Interviewer: The target is an HPt domain-containing protein from Rhodobacterales.

Target sequence: MIDWDRIKELRDEIGAEDFAEVAEMFVSEVDASIDTLRTSPNMGTLGEDLHFLKGSALNLGFAELSRLCQEGEIAARAGNPETVDIGQVVSTYDASKEQFLNSALVKGAA

Starting binder: SLMVIDIFHEKGSPRVRVRIYRKRKGEPWELVKDAYIYNPSGKPYTKEEVEAIAREFENLVRAMGITDYDVVEVQDKDTGDISILIVARP

Folding the sequences together gives this model.
Amino acid sequence: MIDWDRIKELRDEIGAEDFAEVAEMFVSEVDASIDTLRTSPNMGTLGEDLHFLKGSALNLGFAELSRLCQEGEIAARAGNPETVDIGQVVSTYDASKEQFLNSALVKGAA
Amino acid sequence: SLMVIDIFHEKGSPRVRVRIYRKRKGEPWELVKDAYIYNPSGKPYTKEEVEAIAREFENLVRAMGITDYDVVEVQDKDTGDISILIVARP
């Protein structure tokens, strides 16, 4: 679900206070992207949308979300955007975000 | 205040995405720049070339007089995608 070693490395490198600010930034960005997918997905841009989401997922250590975005991007680029399980992308993010925000690494930083 | 430069490279891609964010005290994060840098050869960037691009941005941060910054690299073990973050404190 989440690459906790990567999150810990980021937090250790930049410090707990700056980590909290940077994590908030990426979470806010992913929230906006996911809300768009949740409410008004665009099949014509889905591949590019998943590409951008993948980058933010990597930074947050959301390994499962990143994997799903990679698979969906490949499918959309192959001309099969309708095969992408957007519901799974959204639910995986929601679960990852909950674990992340409730973790000691994030709650202790706040 | 904080400034974050995010350099993202999808493995096999001839381009790198550069995003620059700024956080001023008491204000929300602002996306200041979102642009692609394309390999003039048309070939995929290597990891070494992506790291060289990041060093150019690190040099720019220093040229701005910012000495308090960190550079963090993350590579996805499955895809080979790379993100390099420069977290600077103006």

Designer: Every structure and binding effect we discuss is a computational prediction rather than a measurement.

Interviewer: Binder Leu85, on strand 5, rests against target Phe26 and Asn59. What's the verdict on Leu85Val?

Designer: Unfavorable: predicted binding is weaker, so the starting design remains the current lead. Valine hardly reaches either residue. Binder Val87 picks up target Val22, but that apparently doesn't replace leucine's reach.

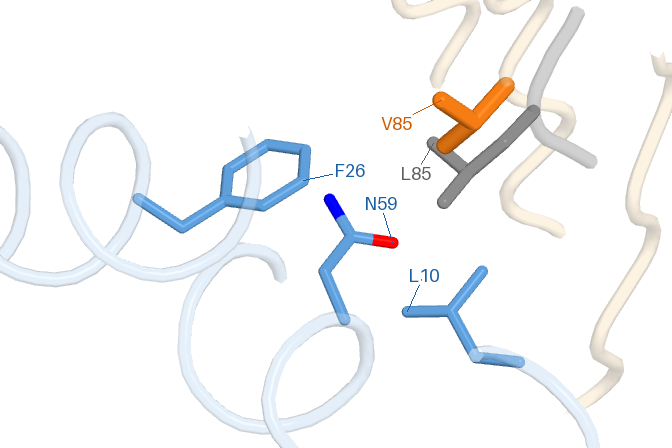
Leu85Val near target Leu10, Phe26 and Asn59, with the old side chain gray, the new one orange and target residues blue. Each close-up shows one of several predicted models, with close polar atoms joined by dashes; the text follows the consensus of the predictions, so the two can differ.

Interviewer: Binder Leu60, in the helix, has no steady target contact, while Asp70, on strand 4, touches target Ile14 near the like-charged Glu13. How does Leu60Ile/Asp70Thr alter the interaction?

Designer: The modelled interaction is essentially unaltered, and neither change is kept. Ile60 stays off the interface, and Thr70 meets target Glu13 and Ile14. Contacts lost elsewhere may offset any relief of repulsion.

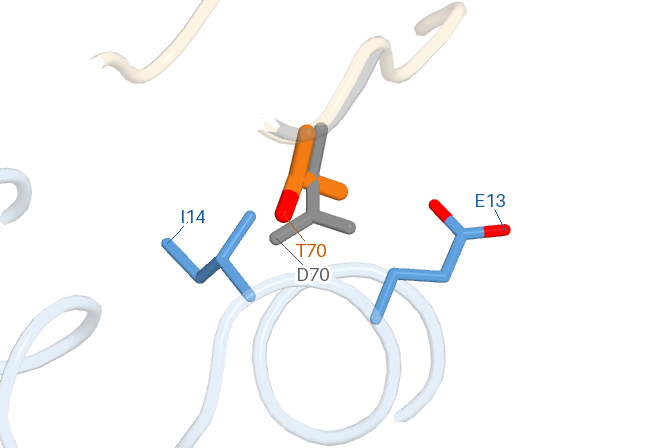
Asp70Thr beside target Glu13 and Ile14.

Interviewer: On strand 4, binder Val72 lies against target Leu10 and Glu13, and binder Glu73 has no steady partner. Is binding increased, decreased or unchanged with Val72Ser/Glu73Arg?

Designer: Predicted binding is increased, and this variant becomes the current lead. Ser72 hydrogen-bonds to target Arg6 and Glu13, while Arg73 only grazes target Arg6 and Glu9. A small hydroxyl plausibly suits this charged patch, though either change could contribute.

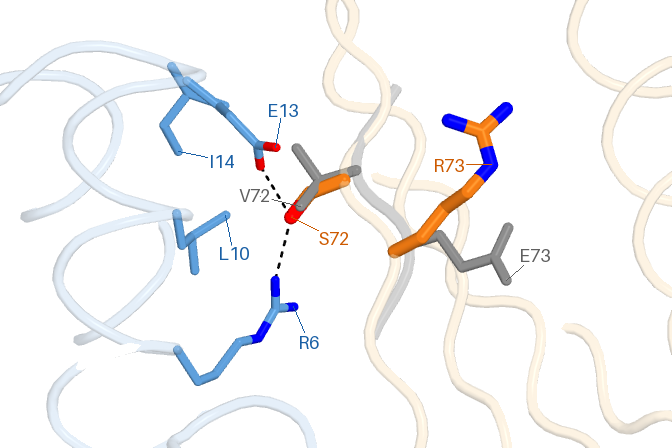
Val72Ser/Glu73Arg with target Arg6, Leu10, Glu13 and Ile14.

Interviewer: Binder Ser83, on strand 5, touches target Leu58 and hydrogen-bonds to Asn59. Would Ser83Ala help or hurt?

Designer: Neither, by the prediction, so serine stays. Alanine keeps the Leu58 contact without the hydrogen bond. That bond may be dispensable, or new contacts elsewhere with target Phe26 and Val22 may compensate.

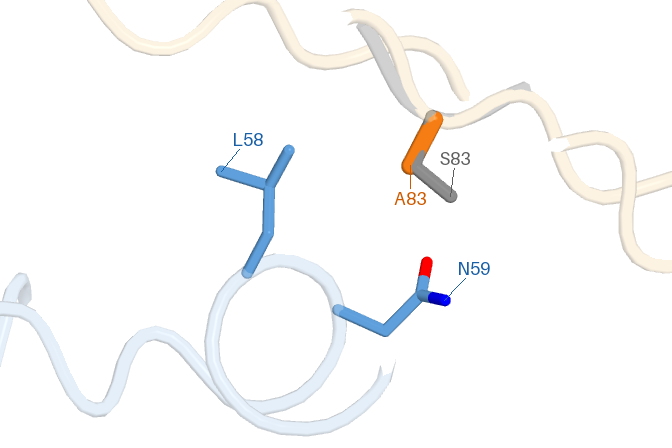
Ser83Ala beside target Leu58 and Asn59.

Interviewer: Binder Asp70 still touches target Ile14. Does Asp70Thr alone compromise binding?

Designer: No, it's predicted to match the current lead, which keeps aspartate. Threonine again meets target Glu13 and Ile14, suggesting that the charge here matters little.

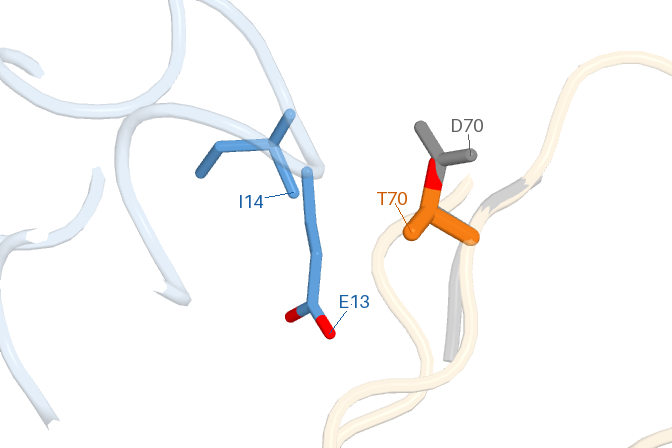
Asp70Thr with target Glu13 and Ile14.

Interviewer: Binder Arg15, on strand 2, forms a salt bridge with target Glu48 but sits near target Arg77. What's the verdict on Arg15Glu?

Designer: Indifferent: no real change in computed binding, so arginine stays. Glutamate finds no steady partner. Perhaps arginine's attraction and repulsion roughly cancel, leaving little to lose.

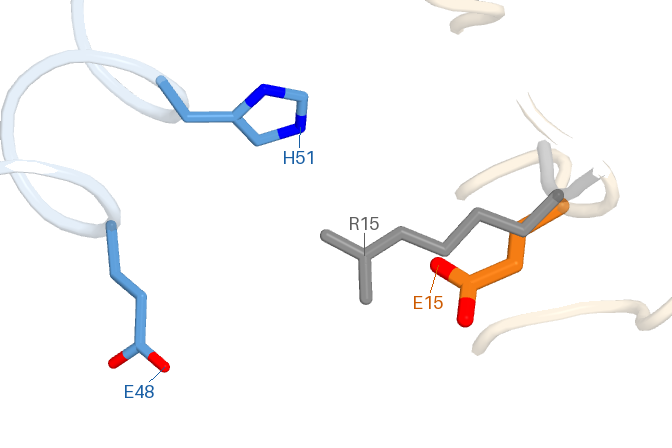
Arg15Glu near target Glu48 and His51.

Interviewer: Binder Phe8, on strand 1, lies over target His51, Lys54 and Gly55. Binder Asp76, on strand 4, touches target Leu58 and hydrogen-bonds to Ser66. What does Phe8Leu/Asp76Leu do to the interaction?

Designer: The predicted interaction is greatly diminished, and the pair is dropped. Leu8 retains only target Gly55, and Leu76 only Leu58. A broad ring probably covers the helix around glycine better than leucine does, but this variant doesn't separate the changes.

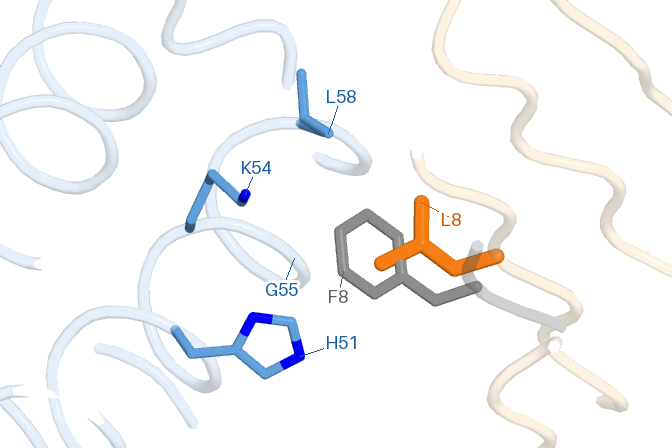
Phe8Leu with target His51, Lys54, Gly55 and Leu58.

Interviewer: Binder Glu10, in a loop, touches target His51 and forms salt bridges with Lys54 and Arg77, close to the target's own Glu73. Binder Arg73 grazes target Arg6 and Glu9. How would you classify Glu10Tyr/Arg73His?

Designer: Predicted binding is about unchanged, so neither is kept. Tyr10 hydrogen-bonds to the backbone of target His51 and lies against His51, Lys54 and Gly55, while His73 remains peripheral. Ring packing may stand in for the salt bridges.

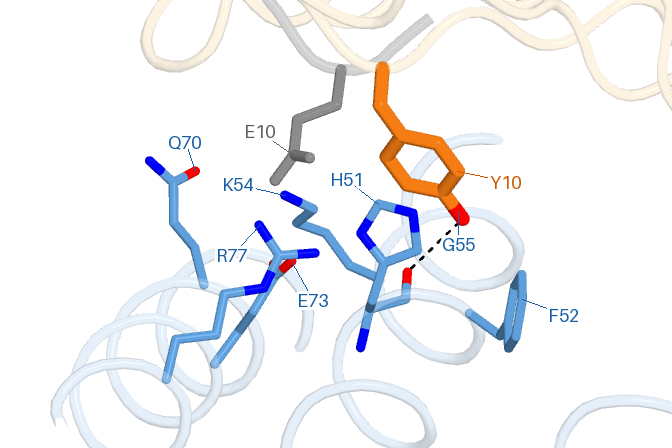
Glu10Tyr among target His51, Lys54, Gly55, Glu73 and Arg77.

Interviewer: Binder Val71, on strand 4, just brushes target Glu13. Would Val71Ile help or hurt?

Designer: Neither, really, in the model, and valine stays. Isoleucine makes the same faint contact, so its extra carbon seems to add nothing useful.

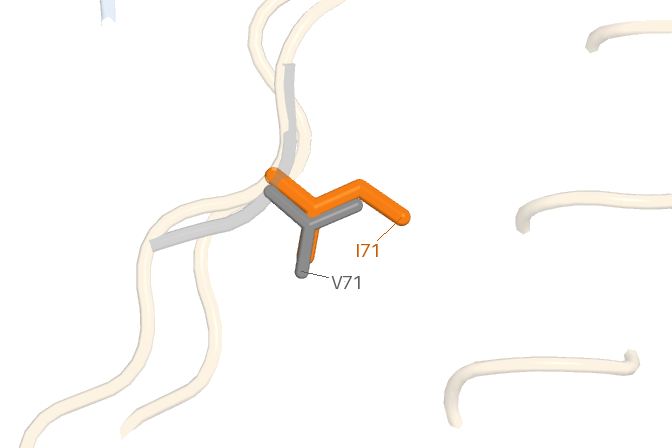
Val71Ile, with no target residue close enough to be drawn.

Interviewer: Binder Ser72 hydrogen-bonds to target Arg6 and Glu13. Binder Arg89, on strand 5, bonds to the backbone of target Ile14 and pairs with Asp18. Does Ser72Gln/Arg89Lys compromise binding?

Designer: Yes, predicted binding falls sharply, and both are dropped. Gln72 rests against target Leu10 and Glu13 without serine's hydrogen bonds, whereas Lys89 preserves both of arginine's interactions. That points toward position 72 without clearing the lysine.

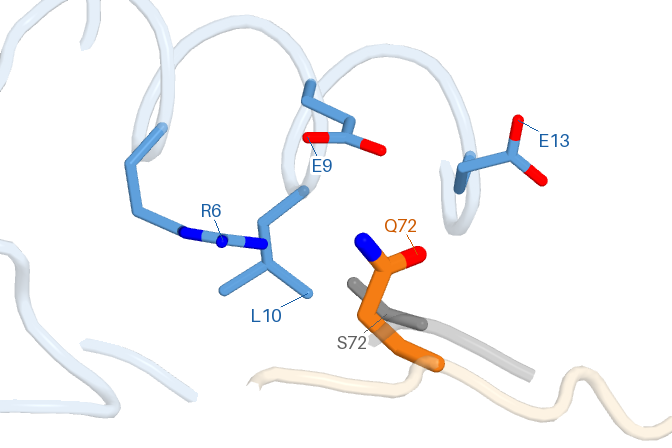
Ser72Gln with target Arg6, Glu9, Leu10 and Glu13.

Interviewer: Binder Leu2, on strand 1, sits against target Asp18 and Glu21. What's the verdict on Leu2Lys?

Designer: Unfavorable: weaker binding is expected, so leucine stays. Lysine keeps both contacts and adds salt bridges to both acids, so the contacts don't explain the loss. Exposed salt bridges may not repay the cost of shedding water.

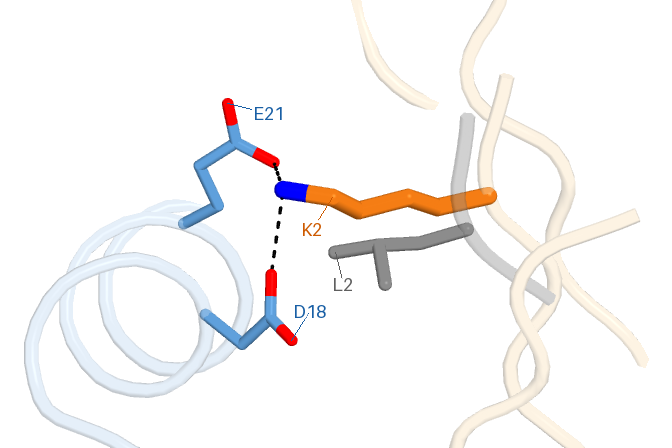
Leu2Lys beside target Asp18 and Glu21.

Interviewer: Binder Asp6, on strand 1, hydrogen-bonds to target Asn59, and binder Asp81, on strand 5, pairs with target Lys54. How does Asp6His/Asp81Tyr alter the interaction?

Designer: The computed interaction is diminished, and the current lead stands. His6 now meets target Phe26, and Tyr81 meets His51. Target Lys54 loses its salt bridges to both binder Asp81 and Glu10, a likely cost, though the missing Asn59 bond could also matter.

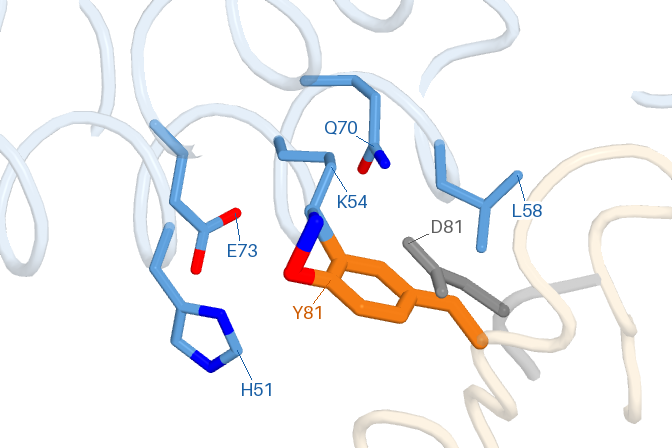
Asp81Tyr near target His51, Lys54 and Leu58.

Interviewer: Binder Phe8 covers target His51, Lys54 and Gly55, while binder Arg17, on strand 2, skims target Phe52. Does Phe8Tyr/Arg17Val increase binding, decrease it or leave it unchanged?

Designer: It's roughly unchanged in the prediction, and neither is adopted. Tyr8 covers target His51, Gly55 and Leu58, and Val17 scarcely reaches His51. This fits with either aromatic ring serving at position 8.

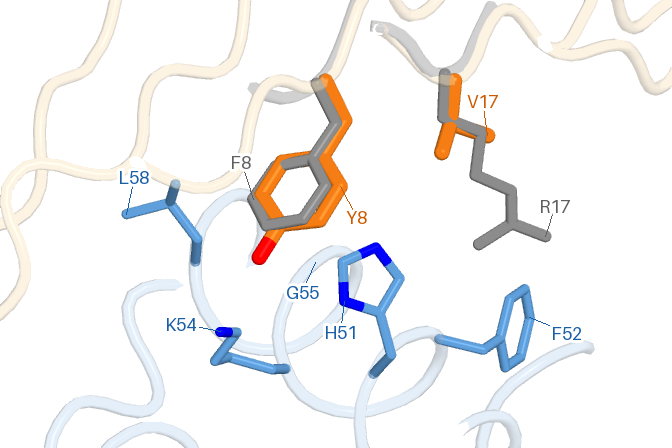
Phe8Tyr/Arg17Val with target His51, Phe52, Lys54, Gly55 and Leu58.

Interviewer: Binder Asp76 touches target Leu58 and bonds to Ser66. Would Asp76Ala help or hurt?

Designer: Neither is predicted, so aspartate stays. Alanine loses the bond and most of the contact, so both seem dispensable. That casts more suspicion on Phe8Leu in the earlier pair, although leucine at 76 could carry its own penalty.

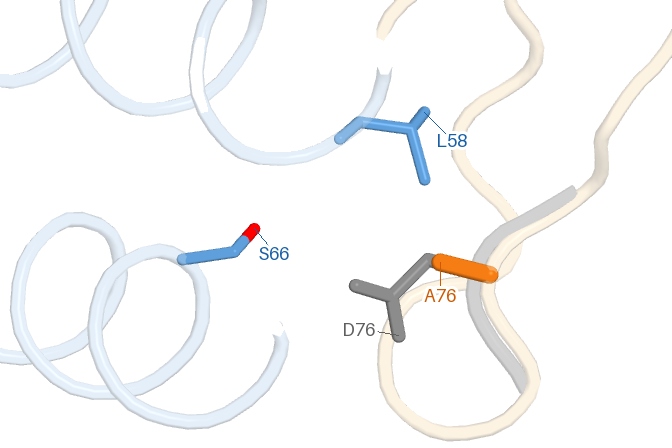
Asp76Ala beside target Leu58 and Ser66.

Interviewer: Binder Asp81 pairs with target Lys54, and binder Ser83 contacts target Leu58 and Asn59. Does Asp81Glu/Ser83Gln compromise binding?

Designer: Yes, severely in the model, and both are discarded. Glu81 keeps the salt bridge and touches target Leu58, and Gln83 still bonds to Asn59. However, binder Phe8, Glu10 and Val74 lose target His51, Arg77 and Leu58, respectively. The longer side chains may push their neighbors out of position.

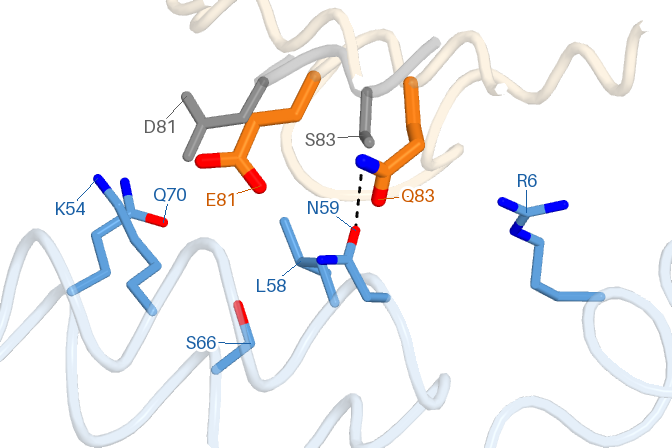
Asp81Glu/Ser83Gln near target Lys54, Leu58 and Asn59.

Interviewer: Binder Val87, on strand 5, rests on target Ile14. What's the verdict on Val87Ala?

Designer: Unfavorable: computed binding weakens, so valine stays. Alanine still touches Ile14 but probably buries less nonpolar surface, and binder Leu2 loses contact with target Glu21.

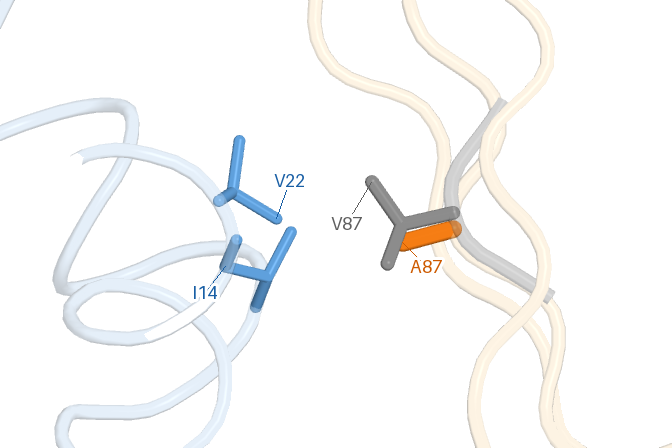
Val87Ala with target Ile14 and Val22.

Interviewer: Back at binder Asp81, the partner of target Lys54, what does Asp81Glu do alone?

Designer: It diminishes the predicted interaction and isn't kept. The salt bridge survives, with added packing against Lys54, but binder Phe8 loses target His51 and binder Asp76 loses target Ser66. Length seems to matter as well as charge. The larger drop with Ser83Gln suggests that glutamine adds a cost in that pair.

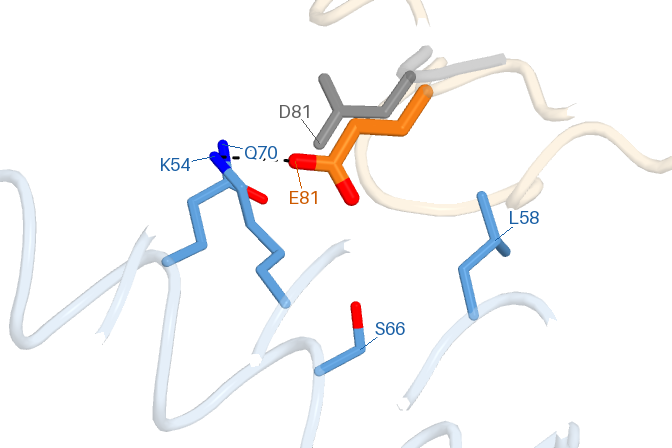
Asp81Glu with target Lys54, Leu58, Ser66 and Gln70.

Interviewer: Binder Arg17 only skims target Phe52. How would you classify Arg17Asp?

Designer: Predicted binding is increased, making this variant the current lead. Asp17 hydrogen-bonds to target His51, and binder Val87 gains target Val22, although bonds to target Glu29 and Ser66 and a Leu58 contact lapse. Valine here, alongside Phe8Tyr, gives no gain, so the new bond is a likelier reason than simply removing arginine.

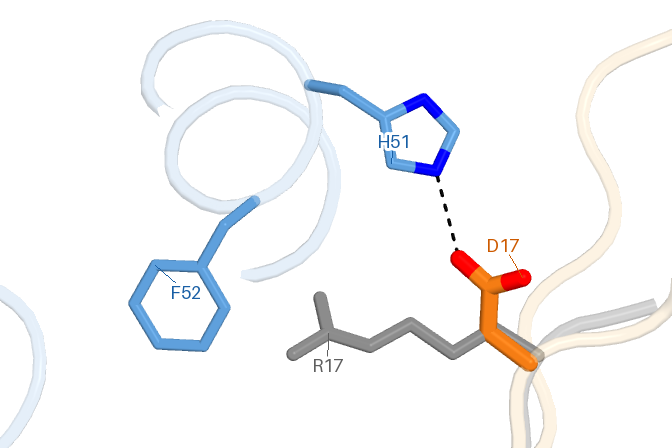
Arg17Asp beside target His51 and Phe52.

Interviewer: Binder Lys23, on strand 2, lightly brushes target Glu21 and Glu24. Does Lys23Arg compromise binding?

Designer: No, it's expected to match the current lead, which keeps lysine. Arginine forms salt bridges with both acids, but as with Leu2Lys, charge pairing on this stretch seems to earn little.

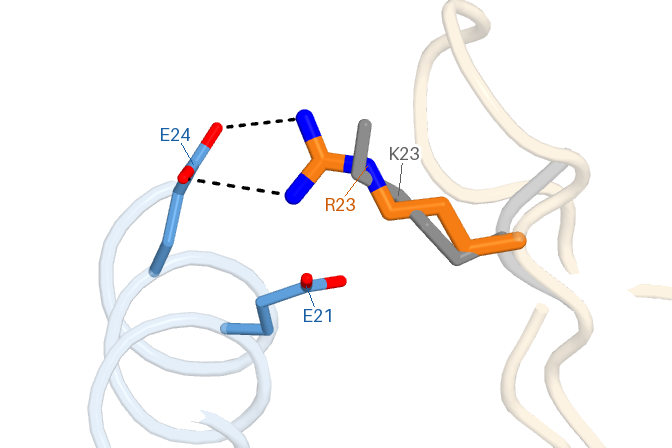
Lys23Arg beside target Glu21 and Glu24.

Interviewer: Which design ranks best overall?

Designer: The one carrying Arg17Asp/Val72Ser/Glu73Arg. Its predicted binding is far better than the starting design's, and its interface is modelled with confidence.

Final binder: SLMVIDIFHEKGSPRVDVRIYRKRKGEPWELVKDAYIYNPSGKPYTKEEVEAIAREFENLVRAMGITDYDVSRVQDKDTGDISILIVARP

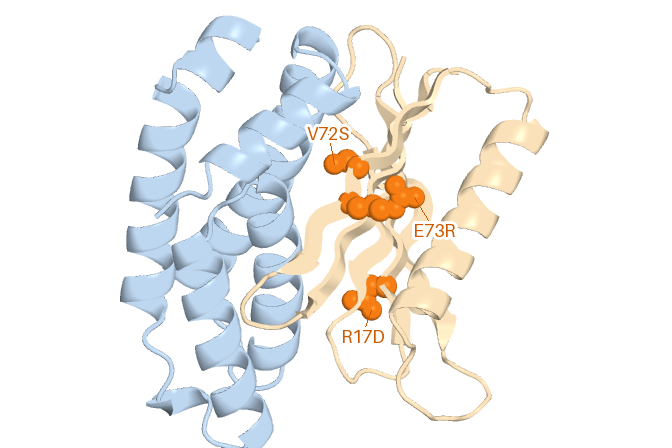
The whole final complex, with the target pale blue, the binder pale orange and the Arg17Asp/Val72Ser/Glu73Arg side chains as orange spheres.

Interviewer: What does this target want from a binder?

Designer: The predictions favor strands that lay substantial nonpolar side chains across the target's helices. That means leucine at binder position 85 for target Phe26 and Asn59, valine at 87 for target Ile14 and Val22, and probably an aromatic ring at 8 over target His51 and Gly55.

Around these, they favor short polar side chains: aspartate at 17 for target His51, aspartate at 81 for target Lys54, and serine at 72, introduced together with binder Arg73, for target Arg6 and Glu13. Binder positions 15, 23, 70, 71 and 76 tolerate the single changes tried, as does 83 with alanine.

They argue against shrinking binder residues 85 or 87, lengthening 81, or replacing Leu2 with lysine. With less certainty, because the evidence comes from paired changes, they also disfavor glutamine at 72 or 83 and leucine at 8. Side chains of suitable length appear to count for more here than extra salt bridges.